Biochemist: A glycine, with no side chain at all, sits among the isoleucines of this site on a Streptomyces anti-sigma factor antagonist. The binder is a 66-residue minibinder with two helices.

The target sequence is MLRMTSVRGKVRLDQQERVAVITPFGDVDLHNLADVEEVFAQVLSDTSTDATLLDLSEVTFADSTFLNQLIQMLSDHTSLARPLVLTGPLQSAVRRLLEITGIDTVLPLADTAHEGLQQLRTVDISATRGHTPAAGI

The starting binder is SLSRKYSLRELIQILLKFARHAMRIARRALRARKRAGIDDEETRDIRDTYDLLEDLEKILERHLAQ

Predicted structure:
């Protein structure tokens, strides 16, 4: 089932099945660094989570503080072999940040959270669900 | 998704090469504008871009170090 939505500062945390959905909103900068770090740590320690979706659609501004947190998040997810997807639609300041830094060329970015969830489900389905029993009558 | 075949170290190295290349381009543009006496909004945008890339370079170098 689902976990309840929670909010810490400017970061919302939801759960969709076994995917943690992290939604920062507004400015992501030094003023909310601790809140973002705490949510990331909570998600990584949660054994009910198999994958993470970082929804960037509500971020209006981001700077090098966000970039540092993103690199740390990539490092931690790689260490755990846990899938991570970033999702839009991106607002203009964030789109430019990812383009200027080249991050958009090395990390997959889904157009929407819905598409990001579908990508994460496709990975799960391909691992285990090649065989669906026929429903009998 | 992170299903691509890059290790974390390889991803950081790709971004570092990109940042350094972009910084070289920006630095060249800024020097040309300085020689021409141009200091308009576009020049300020290039400078801000350079500063962002410099911050990114420091972040990436820190992650490569132990």
């Amino acid at each position: 089932m689902l976990r309840m939505t929670s909010v810490r500062g400017k970061v919302r945390l939801d759960q969709q099945e076994r995917v943690a959905v992290i939604t920062p909103f507004g400015d992501v900068d030094l003023h909310n660094l601790a809140d973002v770090e705490e949510v990331f740590a909570q998600v990584l320690s949660d054994t009910s989570t198999d994958a993470t979706l970082l929804d960037l659609s509500e971020v209006t501004f981001a700077d090098s503080t966000f970039l540092n947190q993103l690199i740390q998040m990539l490092s931690d997810h790689t260490s755990l072999a846990r899938p991570l997807v970033l999702t839009g639609p991106l607002q203009s300041a964030v789109r430019r940040l990812l383009e200027i830094t080249g991050i958009d060329t090395v990390l997959p970015l889904a157009d929407t959270a819905h598409e990001g969830l579908q990508q994460l489900r496709t990975v799960d389905i391909s691992a285990t669900r090649g065989h669906t029993p026929a429903a009998g009558i | 998704s992170l299903s691509r075949k890059y290790s974390l170290r390889e991803l950081i190295q790709i971004l570092l090469k990109f940042a350094r290349h972009a910084m070289r381009i920006a630095r060249r543009a800024l020097r040309a504008r300085k020689r021409a006496g141009i200091d308009d909004e576009e020049t300020r945008d290039i400078r801000d871009t350079y500063d962002l890339l410099e911050d990114l370079e420091k972040i990436l170098e820190r992650h490569l170090a132990q």

Structural biologist: That is the target's G102, in a loop beside binder helix 1, while helix 2 lies across target residues including N68, I71 and I100. All the structures and binding changes here are computed, not measured.

Biochemist: Each mutant is made from the best so far, the working design, and compared with it. How does L15V/I59R affect recognition of the target?

Structural biologist: Predicted recognition suffers badly, so the starting binder stays. Its L15 rests against the target's I103 and V106, and its I59 against S64 and N68. The mutant cannot be placed reliably, so its contacts are unknown, and neither substitution can be blamed alone.

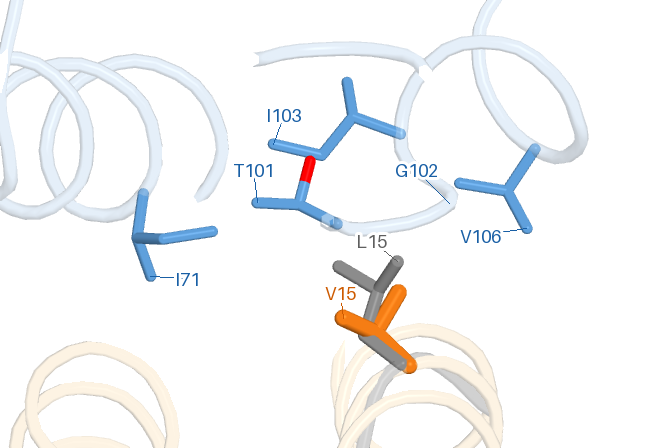
L15V is laid onto the earlier pose near target I103 and V106, with the old side chain gray, the new one orange and target residues blue. Dashes in these pictures mark polar contacts in a single prediction; the text goes by what most predictions agree on, which may be fewer bonds.

Biochemist: Claim: L8A and the working design bind about equally. True or false?

Structural biologist: False; the mutant is predicted to bind better, and L8A is kept. Leucine meets the target's S75, whereas alanine meets T78 as well. The binder shifts, bringing its L15, L56 and I59 against target G102, I71 and L67 respectively, while I59 leaves target S64. The smaller side chain may let the helices settle closer.

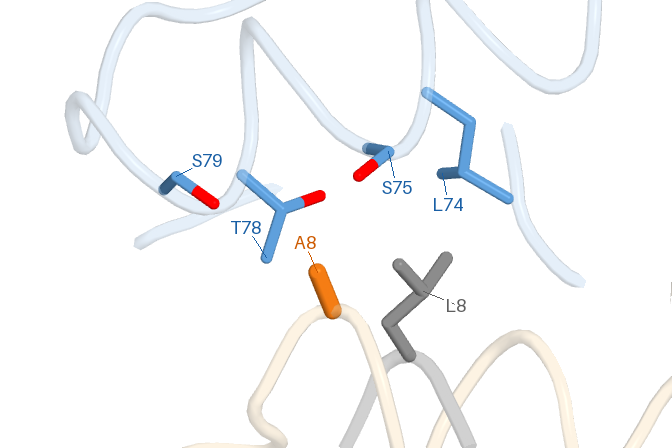
L8A is shown with target L74, S75, T78 and S79.

Biochemist: True or false: A22K strengthens binding.

Structural biologist: True, modelled binding improves, and A22K joins the working design. Alanine has no lasting contact, but lysine hydrogen-bonds to the backbone of target E99 and I100. Carbonyls near a helix end often lack partners, which probably suits a long side chain tipped with a donor.

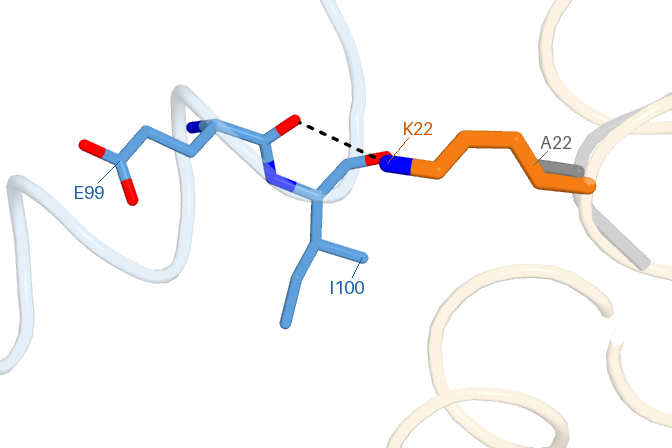
A22K is shown with target E99 and I100.

Biochemist: Help me understand what I59Y does to recognition.

Structural biologist: It suffers greatly in the prediction. Isoleucine lies against the target's L67, N68 and I71. Tyrosine gives up L67 and hydrogen-bonds to Q72 and the N68 backbone. The binder also moves, parting its L15, D55 and H63 from target G102, S64 and I71 respectively. Accommodating the ring seems to cost more than the hydrogen bonds repay.

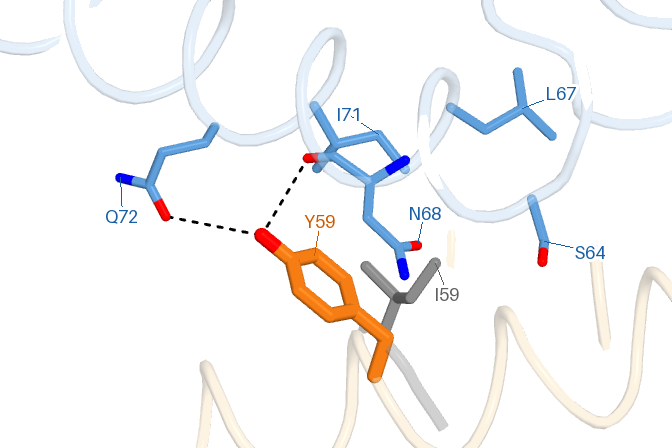
I59Y is shown with target L67, N68, I71 and Q72.

Biochemist: Suppose I claim that F18V binds about as well as the working design.

Structural biologist: True, they are predicted to bind about equally, so F18 stays. The ring touches the target's T101 and G102, while valine holds no regular contact. Those ring contacts apparently contribute little.

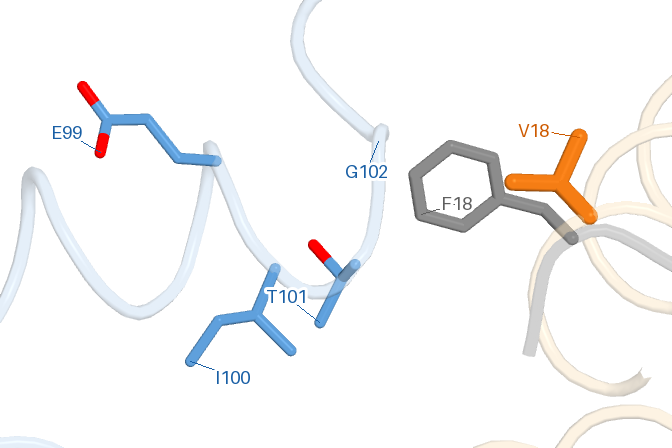
F18V is shown with target T101 and G102.

Biochemist: True or false: L53D makes binding stronger.

Structural biologist: False; computed binding gets far weaker. Leucine sits against the target's I100, whereas aspartate only grazes I100 and T101. Binder F18 also loses target T101, and gains at target S64 and N68 do not compensate. The likely cost is a charge replacing a hydrophobic partner for I100.

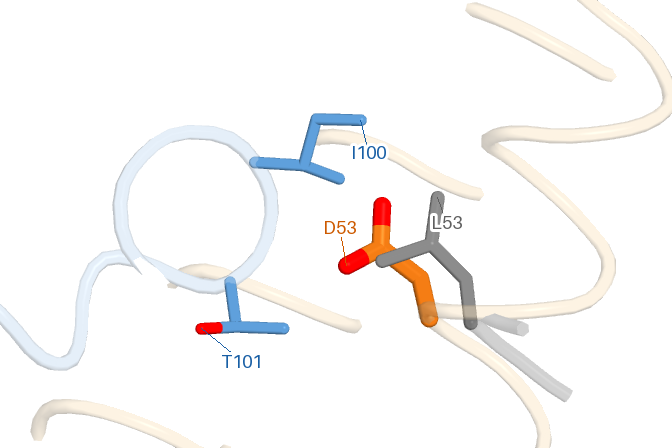
L53D is shown with target I100 and T101.

Biochemist: What happens to recognition with I59H?

Structural biologist: It is predicted to suffer severely. Histidine touches the target's S64 and N68 but abandons L67 and I71. Binder H63 gains a hydrogen bond to target N68, while binder L15 loses target G102. Together with tyrosine, this suggests that polar rings suit the spot poorly compared with a branched aliphatic chain.

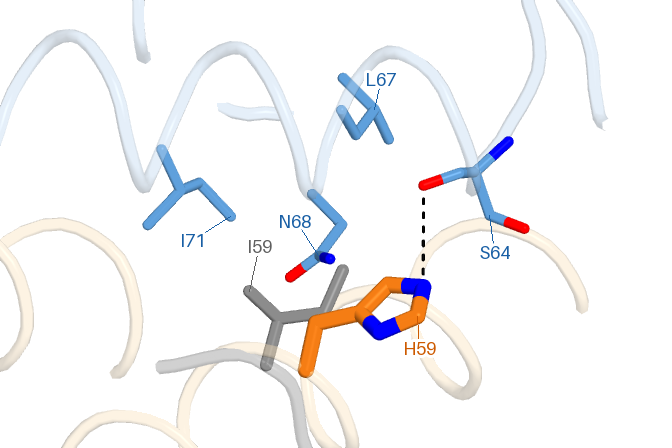
I59H is shown with target S64, L67, N68 and I71.

Biochemist: Claim: F18T and the working design are about level in binding.

Structural biologist: True, as modelled, and the working design stands. Threonine, like valine, lets go of the target's T101 and G102, while binder I59 picks up target S64. A small residue seems tolerated here whether it is polar or not.

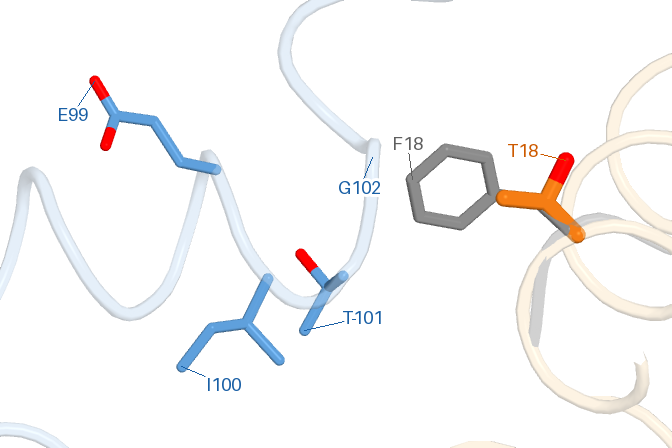
F18T is shown with target T101 and G102.

Biochemist: True or false: L56F strengthens binding.

Structural biologist: True, predicted binding improves, and L56F is carried forward. Phenylalanine keeps leucine's contacts with the target's L67, I71 and T101 and extends to I103. The larger side chain plausibly fills this mostly hydrophobic patch more completely. Nearby, binder I59 gains target S64, and binder H63 hydrogen-bonds to target N68.

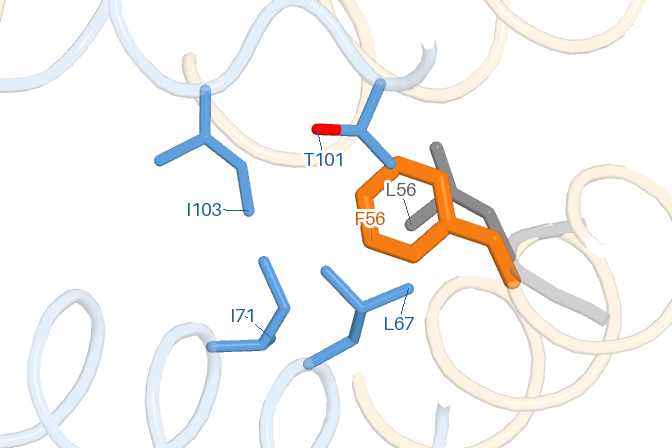
L56F is shown with target L67, I71, T101 and I103.

Biochemist: I wonder how L53Y affects recognition.

Structural biologist: Recognition is expected to suffer, so L53 stays. Tyrosine still leans on the target's I100 and adds a hydrogen bond to its backbone, but binder K22 loses its bonds to the backbone of target E99 and I100. The tyrosine may be displacing the lysine, making the new bond a poor trade.

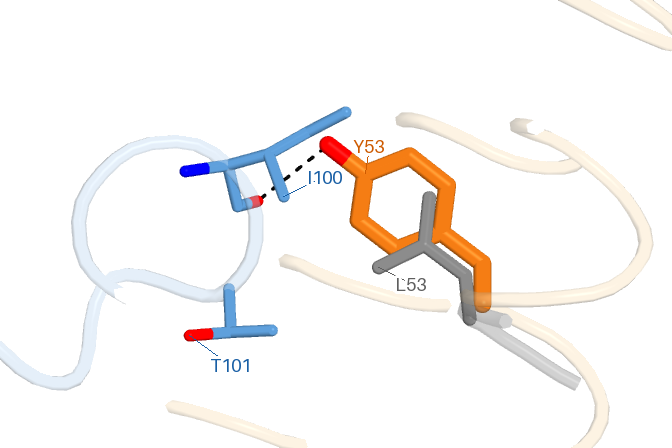
L53Y is shown with target I100 and T101.

Biochemist: Claim: F56A binds about as well as the working design.

Structural biologist: False; it binds worse in the prediction. Alanine only brushes the target's L67 and no longer reaches I71, T101 or I103. Binder K22 loses its bond to target I100, though a backbone hydrogen bond appears between binder D45 and target R96. Phenylalanine outranks both leucine and alanine, so hydrophobic bulk seems to matter here.

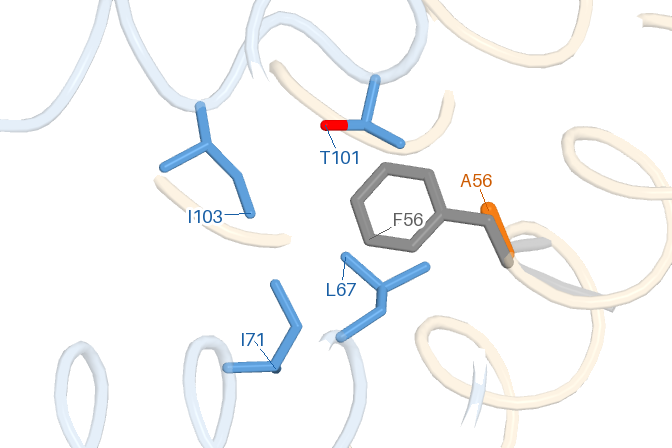
F56A is shown with target L67, I71, T101 and I103.

Biochemist: True or false: H63Y tightens binding.

Structural biologist: False; computed binding is essentially unchanged, and H63 remains. Both rings lie against the target's I71 and Q72, but tyrosine hydrogen-bonds to Q72 instead of N68. Binder R62 takes over at N68, and binder K22 loses its bond to target I100. The exchanges appear to balance.

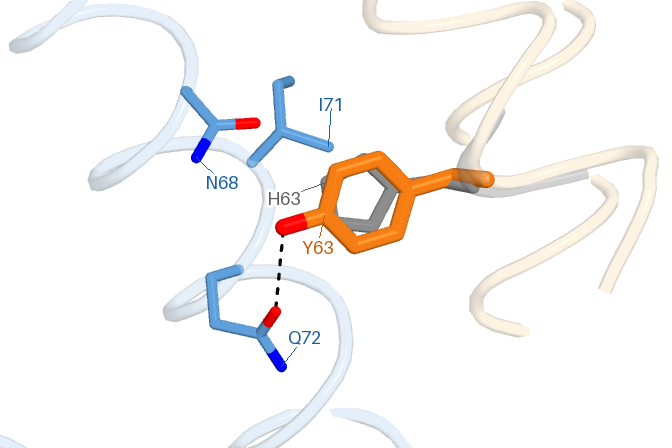
H63Y is shown with target N68, I71 and Q72.

Biochemist: How well does the binder recognise the target with T49D?

Structural biologist: Predicted recognition looks essentially the same, so T49 stays. Threonine's hydrogen bond to the target's R96 becomes a salt bridge, and contact with target I100 persists, although binder K22 loses its bond there. Charged groups give up favorable contact with water when they pair, which may be why nothing is gained.

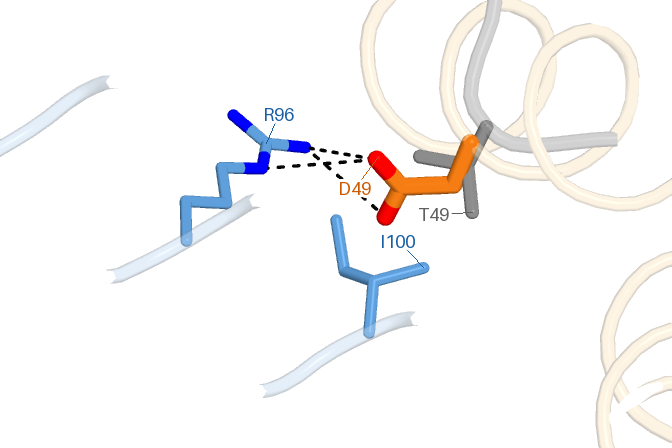
T49D is shown with target R96 and I100.

Biochemist: Claim: L2V and the working design bind about equally.

Structural biologist: True by the prediction, and L2 is retained. In the binder's N-terminal loop, leucine touches the target's V106, while valine finds no consistent partner. Binder K22 again loses its bond to target I100. Neither contact seems essential.

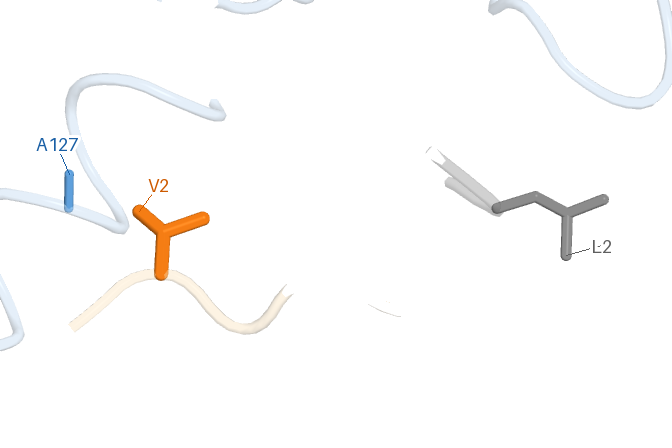
L2V is shown near target A127, with the old binder laid onto the new pose.

Biochemist: True or false: H63F improves binding.

Structural biologist: False; modelled binding hardly changes, so histidine stays. Phenylalanine keeps contact with the target's I71 and Q72 but cannot hydrogen-bond to N68, which binder R62 does instead. With histidine, tyrosine and phenylalanine all comparable, the ring's packing probably matters more than its polar atoms.

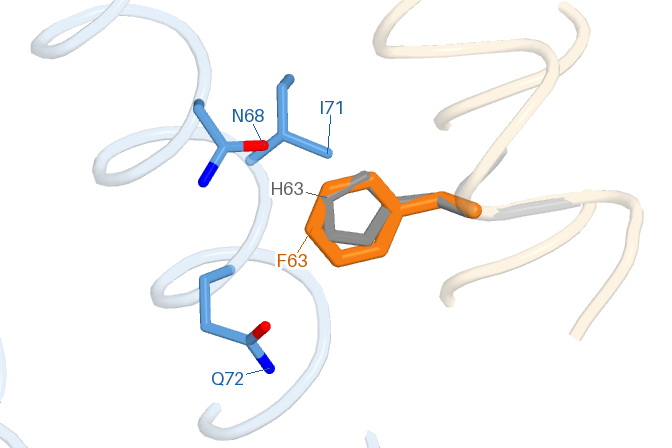
H63F is shown with target N68, I71 and Q72.

Biochemist: What is the effect of L15W on recognition?

Structural biologist: Predicted recognition falls sharply. Leucine nestles against the target's G102, I103 and V106; tryptophan leaves G102 and spreads to I71 and L74. Binder L2 loses target V106, and binder T49 its bond to target R96, though binder R62 gains one to target N68. The indole may be too bulky to seat well, despite its wider reach.

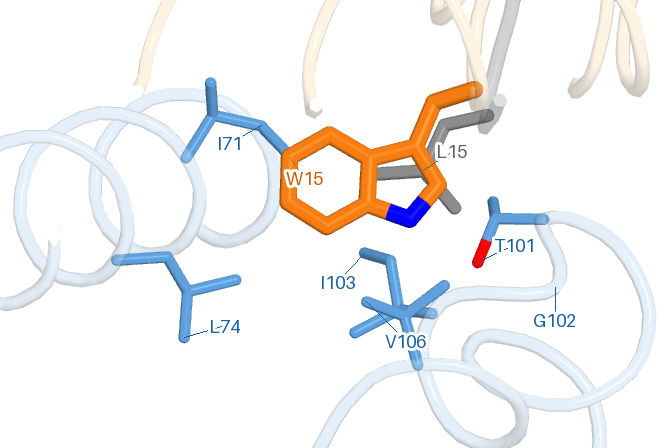
L15W is shown with target I71, L74, G102, I103 and V106.

Biochemist: Claim: S3M/F18M binds about as well as the working design.

Structural biologist: False; it is predicted to bind better, and both substitutions are kept. Binder S3 only skims the target's T78, V106 and P108, whereas M3 settles among L74, H77, T78, L84 and L107. Binder F18, by now just brushing target T105, becomes a methionine against target G102, and binder L11 loses target V106. M3 filling a largely hydrophobic hollow is a plausible explanation, but no mutant separates the two substitutions.

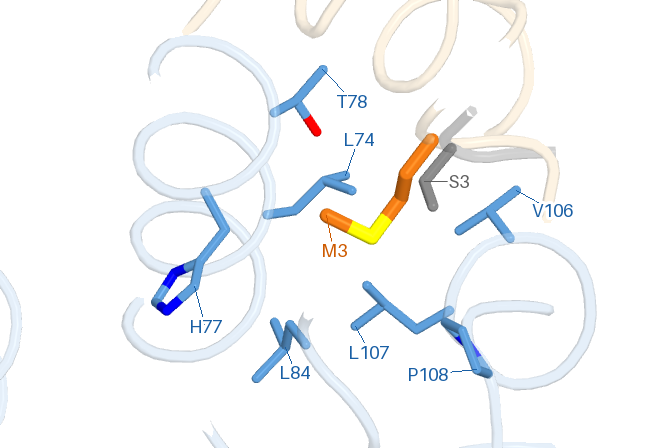
S3M is shown with target L74, H77, T78, L84 and L107.

Biochemist: True or false: R4D strengthens binding.

Structural biologist: False; predicted binding is essentially unchanged, and R4 stays. Neither side chain engages the target consistently, which probably explains why reversing the charge matters so little. Binder S1 and L11 gain contact with target P108 and V106 respectively, to no evident benefit.

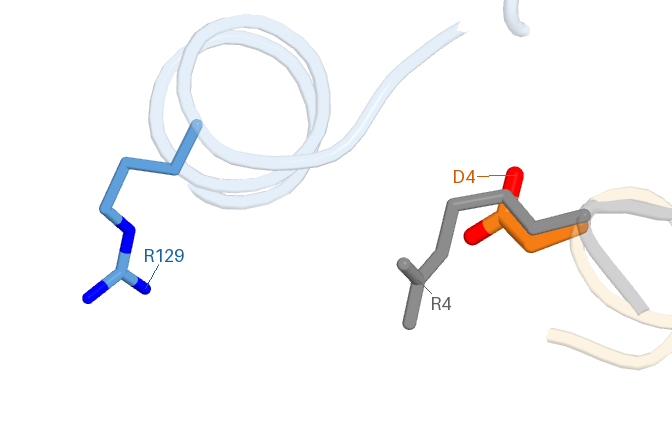
R4D is shown with target R129.

Biochemist: And how does R4G affect recognition?

Structural biologist: It looks much the same in the prediction, so the working design stands. Glycine, like arginine, has no stable partner. The backbones of binder L2 and M3 now hydrogen-bond to that of target V106, and binder S1 meets target P108, while M3 leaves target T78. Glycine's flexibility may permit those bonds while making the loop costlier to order.

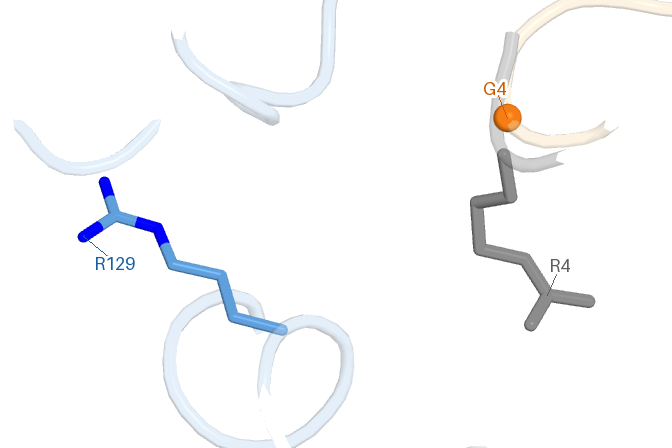
R4G is shown with target R129.

Biochemist: Which design ranks best overall?

Structural biologist: The one carrying S3M/L8A/F18M/A22K/L56F. It is predicted to bind far better than the start, and its interface is modelled with confidence.

Its sequence is SLMRKYSARELIQILLKMARHKMRIARRALRARKRAGIDDEETRDIRDTYDLLEDFEKILERHLAQ

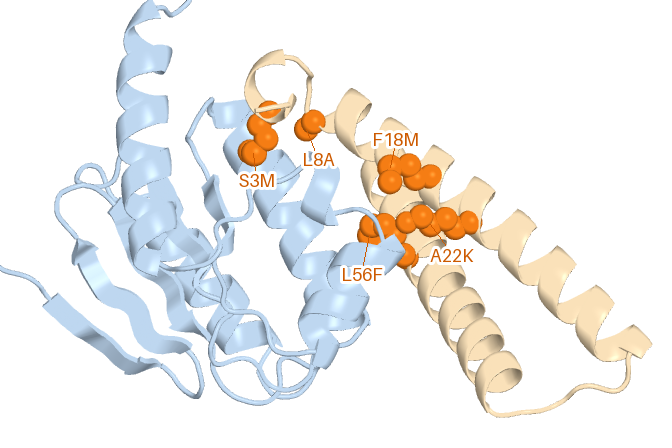
The whole final complex is shown with the target pale blue, the binder pale orange and the side chains that differ from the start as orange spheres.

Biochemist: So what does this target want from a binder?

Structural biologist: The predictions favor a hydrophobic core with each side chain sized to its place. On the binder, that means phenylalanine at 56 across target L67, I71, T101 and I103, leucine at 15 against target G102, I103 and V106, leucine at 53 on target I100, and isoleucine at 59 beside target N68. Around that core, they favor a small residue at binder position 8, a lysine at 22 reaching the backbone of target E99 and I100, and methionines at 3 and 18, supported only as a pair.

Binder positions 2, 4, 18, 49 and 63 tolerate the single substitutions tried, though only rings are sampled at 63. The predictions argue against tryptophan at 15, aspartate or tyrosine at 53, alanine at 56 and polar rings at 59, even where the substitution brings a new hydrogen bond.